Side-chain swaps in a minibinder against acyl carrier protein

The target is an acyl carrier protein from Metakinetoplastina, one of a family that carries growing fatty acid chains between enzymes. The site is a largely helical surface, rich in acidic side chains with nonpolar ones among them.

Target sequence: MLRVAPRAAVVLAASHRCYADHSESATRSGQYLLNKDDVLTRVLEVVKNFEKVDAAKVTPESHFINDLGLDSLDVVEVVMALEQEFILDIPDHDAEKIQSIQDAVEYIAQNPMSK

Starting binder, 76 residues: GSEEEEEELLALIERLMEEVEEKLKSGKVSPRFRRMYRRFRKRMQRKLENGEDIKPLLKEFIRFLQRFLDEIEEEQ

Backbone model:
Amino acid sequence: MLRVAPRAAVVLAASHRCYADHSESATRSGQYLLNKDDVLTRVLEVVKNFEKVDAAKVTPESHFINDLGLDSLDVVEVVMALEQEFILDIPDHDAEKIQSIQDAVEYIAQNPMSK
Amino acid sequence: GSEEEEEELLALIERLMEEVEEKLKSGKVSPRFRRMYRRFRKRMQRKLENGEDIKPLLKEFIRFLQRFLDEIEEEQ
């Protein structure tokens, strides 16, 4: 059943990772529920797609204001775009602490609700 | 001089904030605008608490408020 095998492999991989505290993605990075490298890639893409951001200047350590030249409203918008990307509802207290790519990656990777 | 400019900037901020908050209370804007405004206000407050120069901060606040009103009008 060739049609079943590919989908079964995908389903089994997901089921293989589905258990309470079954954290296949967390174990890939050693500390976090999601794979941290995957989070980094997705965060970089969200930030690079922002109209005011020069994609060539974006690095894993880039500070939104100091390095990318964003203003305070832009940073608010970037964080809200990240919430959409990862299907998160970040509390305001945590959101205001996110000032760089690295800050975003650290927060998202450790958050069990990230998708 | 300098005190007069700051008072003018503050007066403009008060008018812009009144307009923004009136539009947010109208219920015709998406919830994301209220969230954006709340988070922006907190960031500006943090900058003030951290001792950033007041005049540049007030000008940044005005630019934000004007841009925010434009985005609200575009959605309405």

The binder faces the site with its second and third helices. Each candidate makes one or more swaps in the parent, meaning the best design so far. All structures and binding effects here are computed rather than measured, and they may be mistaken.

Candidate 1. The swaps are R32→I/F40→T/R43→H/K47→A, and the predicted class is strongly affinity-reducing. All lie on helix 2. In the parent, F40 rests on target S72 and L73, R43 hydrogen-bonds to the backbone of target A95 and I98, K47 bonds to target S72, and R32 grazes target M80. The variant cannot be placed reliably, so its contacts are unknown and no one swap can be blamed.

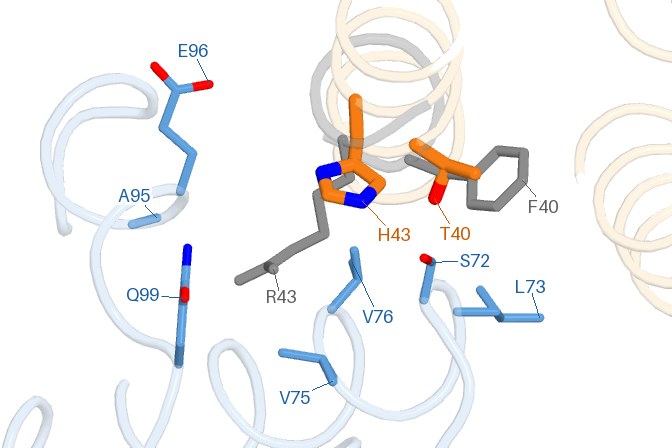
R43→H and F40→T, overlaid on the parent's pose near target S72, L73 and E96, with old side chains gray, new ones orange and target residues blue. These views use one predicted model apiece and draw its polar contacts as dashes; the text counts only contacts that most of the models share.

Candidate 2. Binding is evaluated for R38→H/R39→Q/R46→F/E60→N, and the set is predicted to hurt it badly. The parent's arginines form salt bridges: R38 with target D92, R39 with target E83 and D92, and R46 with target E96. On helix 3, E60 hydrogen-bonds to target S72. No dependable pose emerges, plausibly because so much positive charge is withdrawn from an acidic surface.

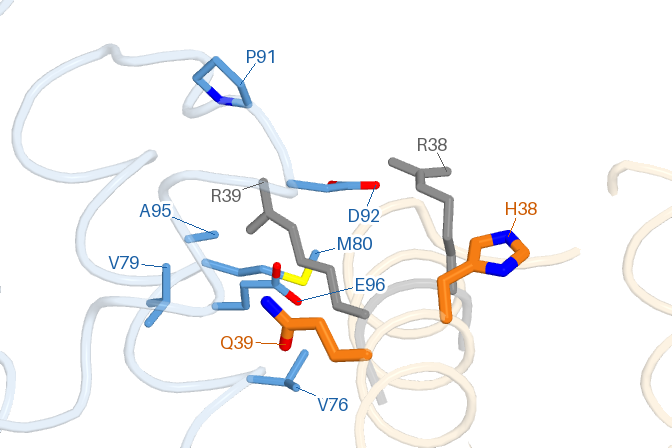
R39→Q and R38→H, overlaid on the parent's pose near target V76, D92 and A95.

Candidate 3. What R35→A/F40→M/R43→N/E71→D produces in the model is weaker binding. The parent's R35 pairs with target E83 and D89 and bonds to the backbone of target I90, which alanine's methyl group cannot do. Asparagine shortens the reach of binder position 43, and aspartate keeps a negative charge at 71, which faces target E77. The variant's placement is uncertain, so these remain possible causes only.

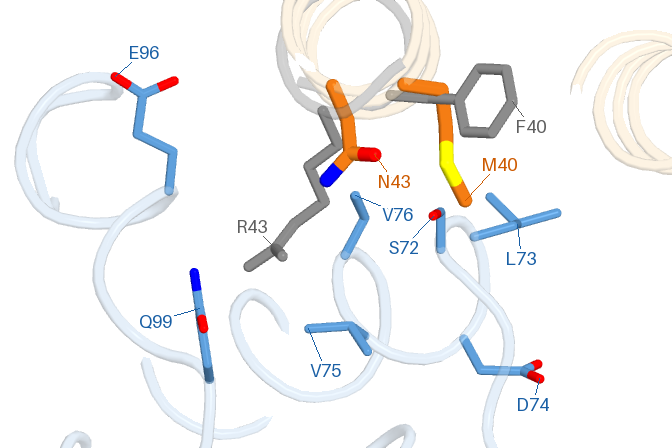
R43→N and F40→M, overlaid on the parent's pose near target S72, L73 and V76.

Candidate 4. The K42→S/M44→G/K47→R/F64→Y variant makes an interaction predicted to lose strength against the parent. Before the swaps, binder K42 leans on target D92, M44 and K47 reach target S72, and F64 covers target L73. Glycine tends to destabilize a helix, and tyrosine adds a hydroxyl beside a nonpolar contact, but without a trustworthy pose neither explanation can be checked.

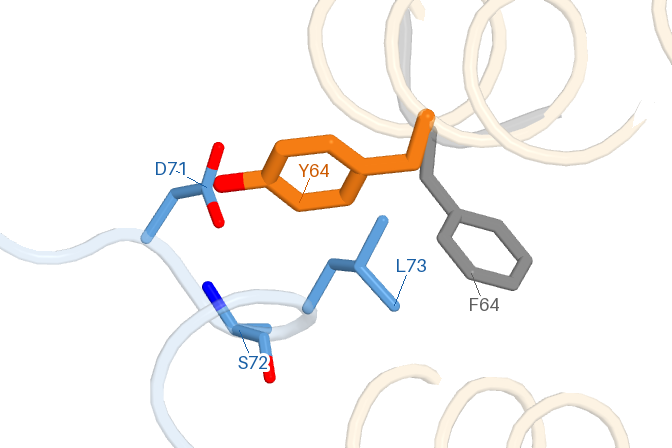
F64→Y, overlaid on the parent's pose near target D71, S72 and L73.

Candidate 5. With R35→L/K42→Q/M44→S/E60→G, the binder is expected to bind far less tightly. Leucine cannot make the salt bridges of R35, and glycine has no side chain to replace the bonds from E60 to target S72. Those losses may contribute, although the model again settles on no clear arrangement. The starting design remains the parent.

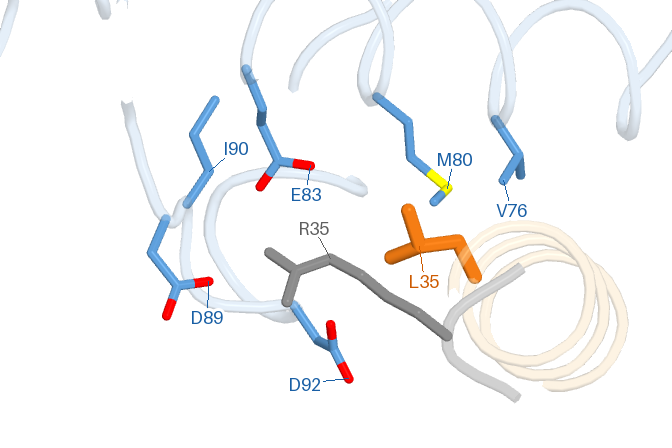
R35→L, overlaid on the parent's pose near target M80, E83 and D89.

Candidate 6. For R38→N/R39→L/F40→M/E60→D, the computed classification is affinity-reducing. The binder shifts, and L39 meets target V76, V79 and A95 but gives up the arginine's polar contacts. M40 trades target L73 for V76. The shorter N38 and D60 only brush target D92 and S72, respectively, and binder R35 loses its bridge to target D89. The new nonpolar contacts seem too little to repay these losses.

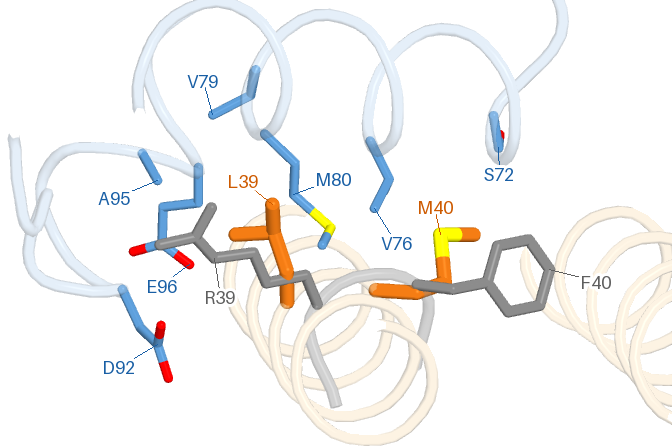
R39→L and F40→M, with target S72, V76, V79 and A95.

Candidate 7. Evaluated alone, F40→M is predicted to hurt binding. The ring lies against target S72 and L73, whereas methionine lies against L73 and V76 in a shifted pose. Binder R39 loses touch with target A95, and binder R43 and E60 each lose a hydrogen bond, to target I98 and S72 respectively. In this parent, the rigid ring may help hold those residues in register.

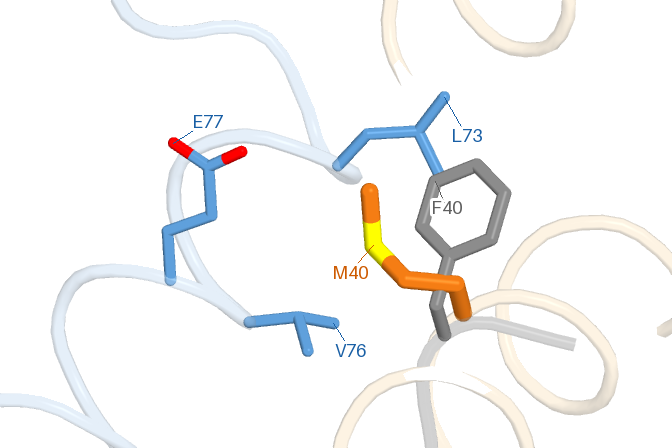
F40→M, with the old binder overlaid on the new pose near target L73, V76 and E77.

Candidate 8. The result of M17→R/R39→I/F40→M/E71→K is tighter predicted binding. At binder position 71, a like-charge approach to target E77 becomes a salt bridge. I39 drops the arginine's salt bridges and nestles against target V76, A95 and E96, and as the pose shifts, binder R35 exchanges target D89 for D92. Binder R43 moves from target V75 and I98 toward E96. M40 touches target S72, while R17 on helix 1 has no lasting contact. The charge reversal is an appealing explanation, but it is not isolated, and F40→M alone was unfavorable. All four swaps pass into the new parent.

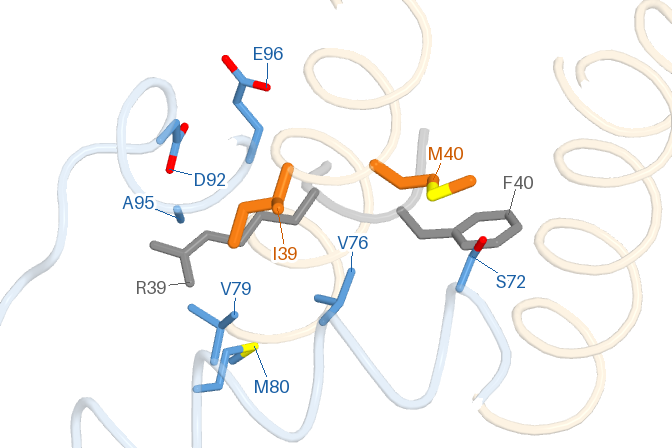
R39→I and F40→M, with target S72, V76, A95 and E96.

Candidate 9. The interaction made by the E49→A variant gains predicted strength over the parent. Neither side chain at this helix 2 position touches the target steadily. Nearby, binder R46 gains a hydrogen bond to the backbone of target E96, while R38 loses close contact with target D92. The effect is presumably indirect: alanine favors helices, and one less negative charge may suit an acidic partner. The swap is carried forward.

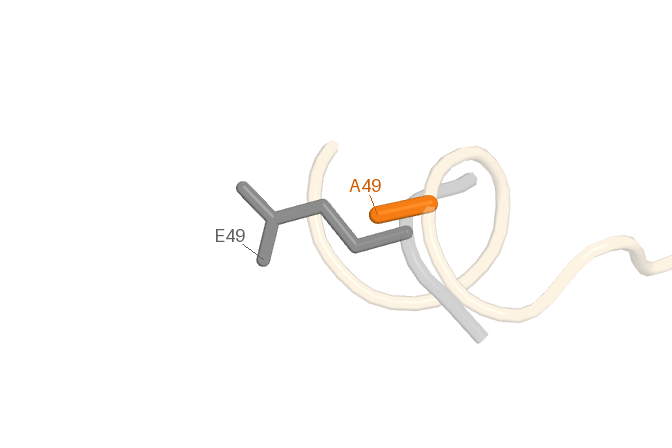
E49→A, with no target residue near enough to draw.

Candidate 10. With R35→Y, much looser binding is expected. The arginine bridges target E83 and D92 and bonds to the backbone of target I90. Tyrosine lies on target M80 and E83 and hydrogen-bonds to E83, but the pose moves and binder I39 parts from target E96. This single swap suggests that a neutral ring is a poor substitute for a positive charge between acidic residues.

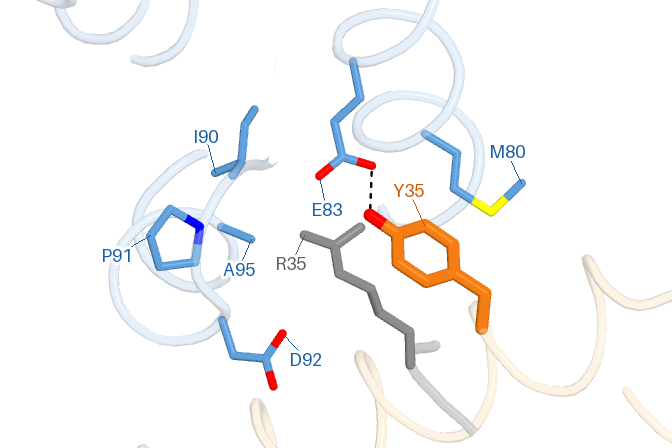
R35→Y, with target M80, E83, I90 and D92.

Candidate 11. The set R32→K/R43→E/F64→H/K71→D is classed by prediction as strongly affinity-reducing. In the parent, R32 touches target M80, R43 touches target E96, F64 covers target S72 and L73, and K71 pairs with target E77. The variant has no well-defined pose. Acids at binder positions 43 and 71 would face target acids, so repulsion is a reasonable guess.

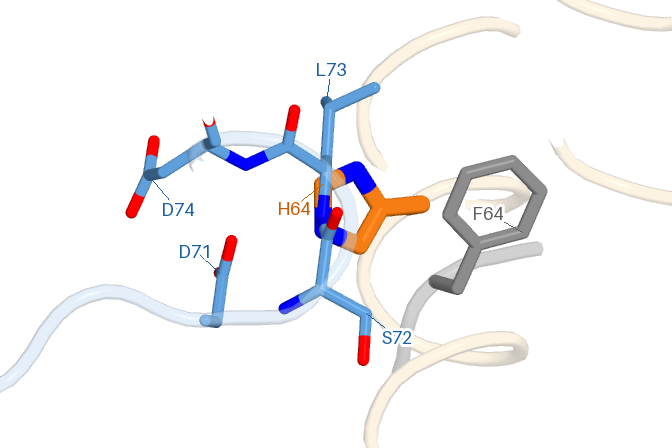
F64→H, overlaid on the parent's pose near target S72 and L73.

Candidate 12. When M36→F/I39→T/K42→R/R43→Q is evaluated, predicted binding suffers greatly. The binder adopts a different pose, in which F36, T39 and Q43 have no stable contacts. R42 leaves target D92 and E96 for M80, E83 and D89. The parent's M36 spreads over target L73, V76, E77 and M80, with I39 also on V76, so a bulky ring and a small polar residue may together disrupt this nonpolar center.

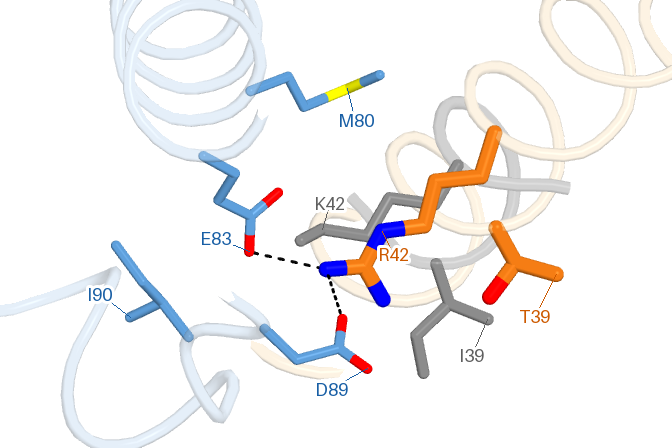
K42→R and I39→T, with the old binder overlaid on the new pose near target M80, E83 and D89.

Candidate 13. What R35→H/R46→N/R63→N/R67→H yields is far weaker modelled binding. Each of these arginines makes a salt bridge in the parent: R35 with target E83 and D92, R46 with target E96, R63 with target D71, and R67 with target D71 and D74. The last two also sit near the positive target K52, but any relief there seems outweighed by the lost charge pairing. The variant's position is unresolved.

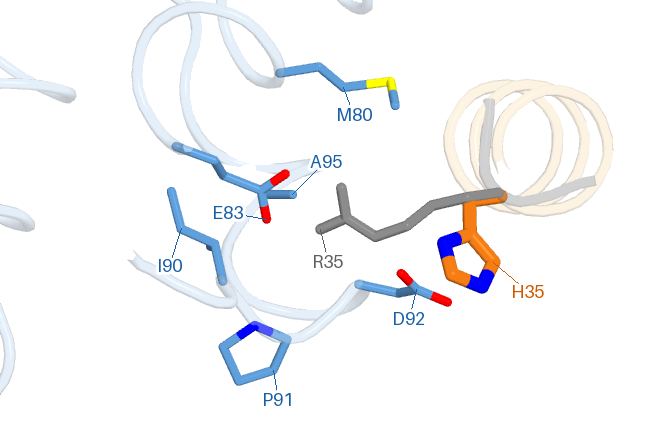
R35→H, overlaid on the parent's pose near target E83, I90 and D92.

Candidate 14. The S2→R/S26→T/R43→L/E60→D variant is computed to hold the target less strongly than the parent does. The helix 1 swaps make no regular contact, and L43 only grazes target E96, where arginine sat closely. D60 still hydrogen-bonds to target S72 but approaches the like-charged target D71, and binder R67 loses its bridge to D71. Changes at either 43 or 60 could account for the decline.

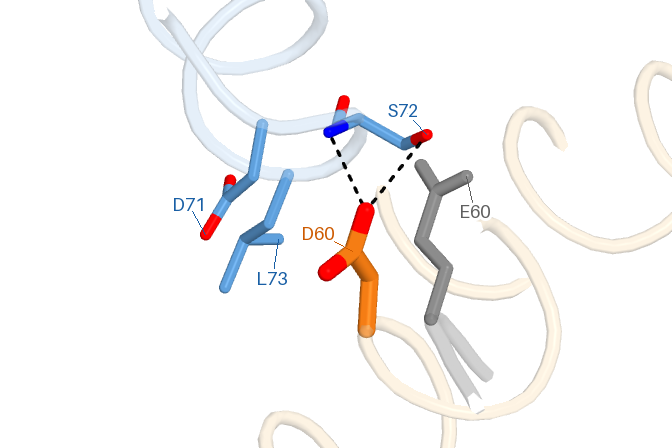
E60→D, with the old binder overlaid on the new pose near target D71, S72 and L73.

Candidate 15. With R41→M, the binder should bind about as tightly, by prediction. R41 on helix 2 has no steady partner. In a shifted pose, methionine meets target L12, A13 and A14, while binder E7 pairs with target R7 and binder L10 touches target R7 and V11. These contacts lie near the target's N-terminus, outside the main site, and bring no evident benefit. The swap is not kept.

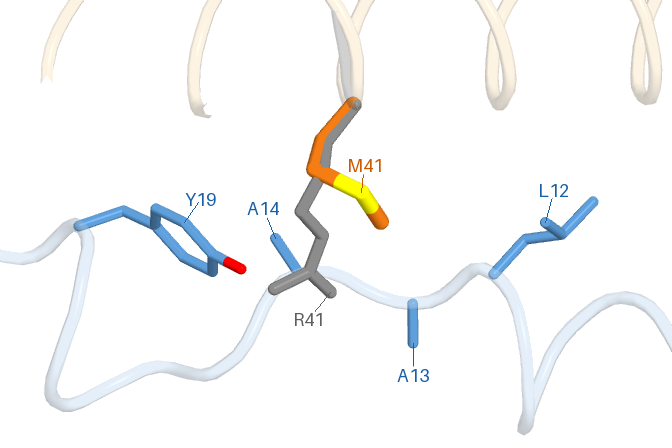
R41→M, with the old binder overlaid on the new pose near target L12, A13 and A14.

Candidate 16. For R46→Y, the predicted class is affinity-reducing. Tyrosine rests on target E96 and K97 but forfeits the arginine's salt bridge and backbone hydrogen bond with E96. Binder I39 and M40 pick up target M80 and V76, yet R35 loses target D92, M36 loses target L73 and I39 loses target E96. As at position 35, added surface contact appears not to replace a charge pair.

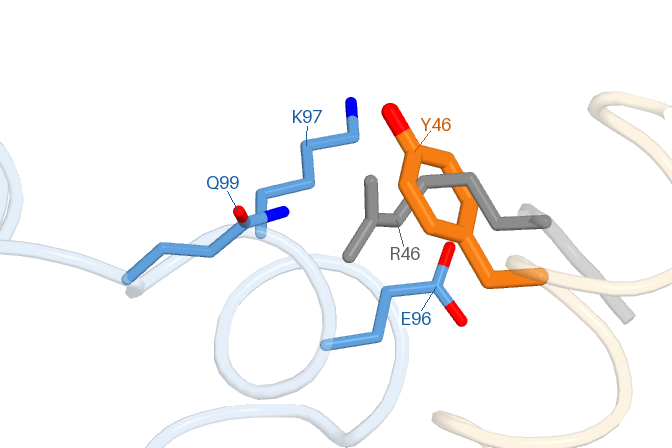
R46→Y, with target E96, K97 and Q99.

Candidate 17. Binding is evaluated for R43→H, which is predicted to help. In this parent the arginine merely lies against target E96. Histidine hydrogen-bonds to both its side chain and its backbone, and touches target Q99. Binder R46 gives up its bond to that backbone and reaches target K97, while M36 loses target L73. The compact polar ring seems to fit this spot better. The same swap appeared in candidate 1, but with three others and a different parent. This variant becomes the parent.

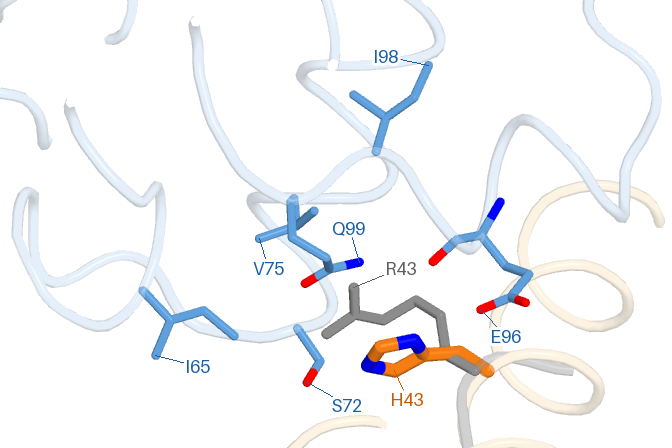
R43→H, with target E96, I98 and Q99.

Candidate 18. Made in the new parent, R41→M produces essentially unaltered predicted binding. Methionine touches target L12, where arginine had no persistent contact. That peripheral contact again seems to add little, and the parent stands.

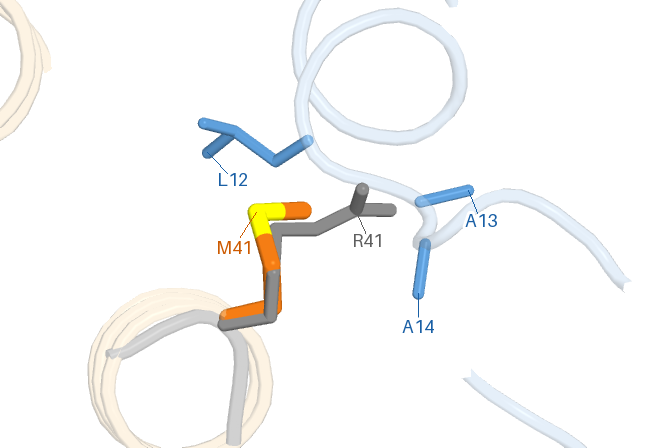
R41→M, with the old binder overlaid on the new pose near target L12, A13 and A14.

The best design overall is candidate 17, which carries M17→R/R39→I/F40→M/R43→H/E49→A/E71→K. It is predicted to bind far better than the starting design, with a confidently modelled interface.

Final binder: GSEEEEEELLALIERLREEVEEKLKSGKVSPRFRRMYRIMRKHMQRKLANGEDIKPLLKEFIRFLQRFLDKIEEEQ

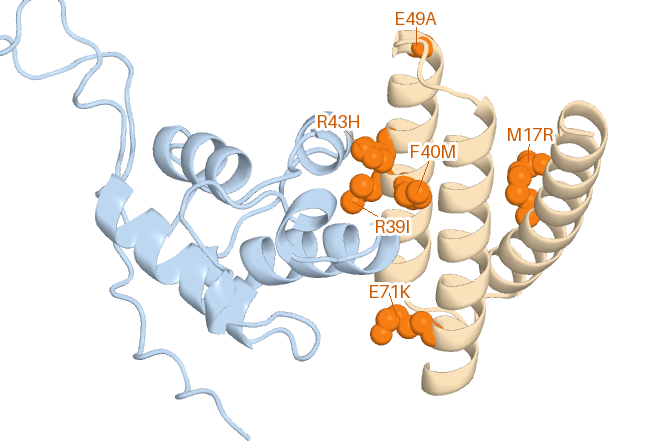
The whole final complex, with the target pale blue, the binder pale orange and side chains that differ from the start as orange spheres.

Against this target, the predictions favor a nonpolar center bordered by positive charge. In the center, binder M36 and I39 cover target V76 and its neighbors, and F64 covers target L73. M40 sits by target S72, though it is favored only as part of a set. Around them, binder R35 bridges target E83 and D92, R38 pairs with target D92, and R46 with target E96. On helix 3, R63 and R67 meet target D71, R67 also meets D74, and K71 pairs with target E77. The charges at 35 and 46 have the firmest support, since each was swapped alone.

Hydrogen bonds complete the modelled interface, from histidine at binder position 43 to target E96 and from glutamate at 60 to target S72. Away from the contact surface, alanine is preferred to glutamate at binder position 49. The predictions argue against tyrosine at 35 or 46 and, less directly, against stripping several arginines at once or placing acids opposite target E77 and E96. Contacts from binder position 41 to the target's N-terminal stretch offer no predicted gain.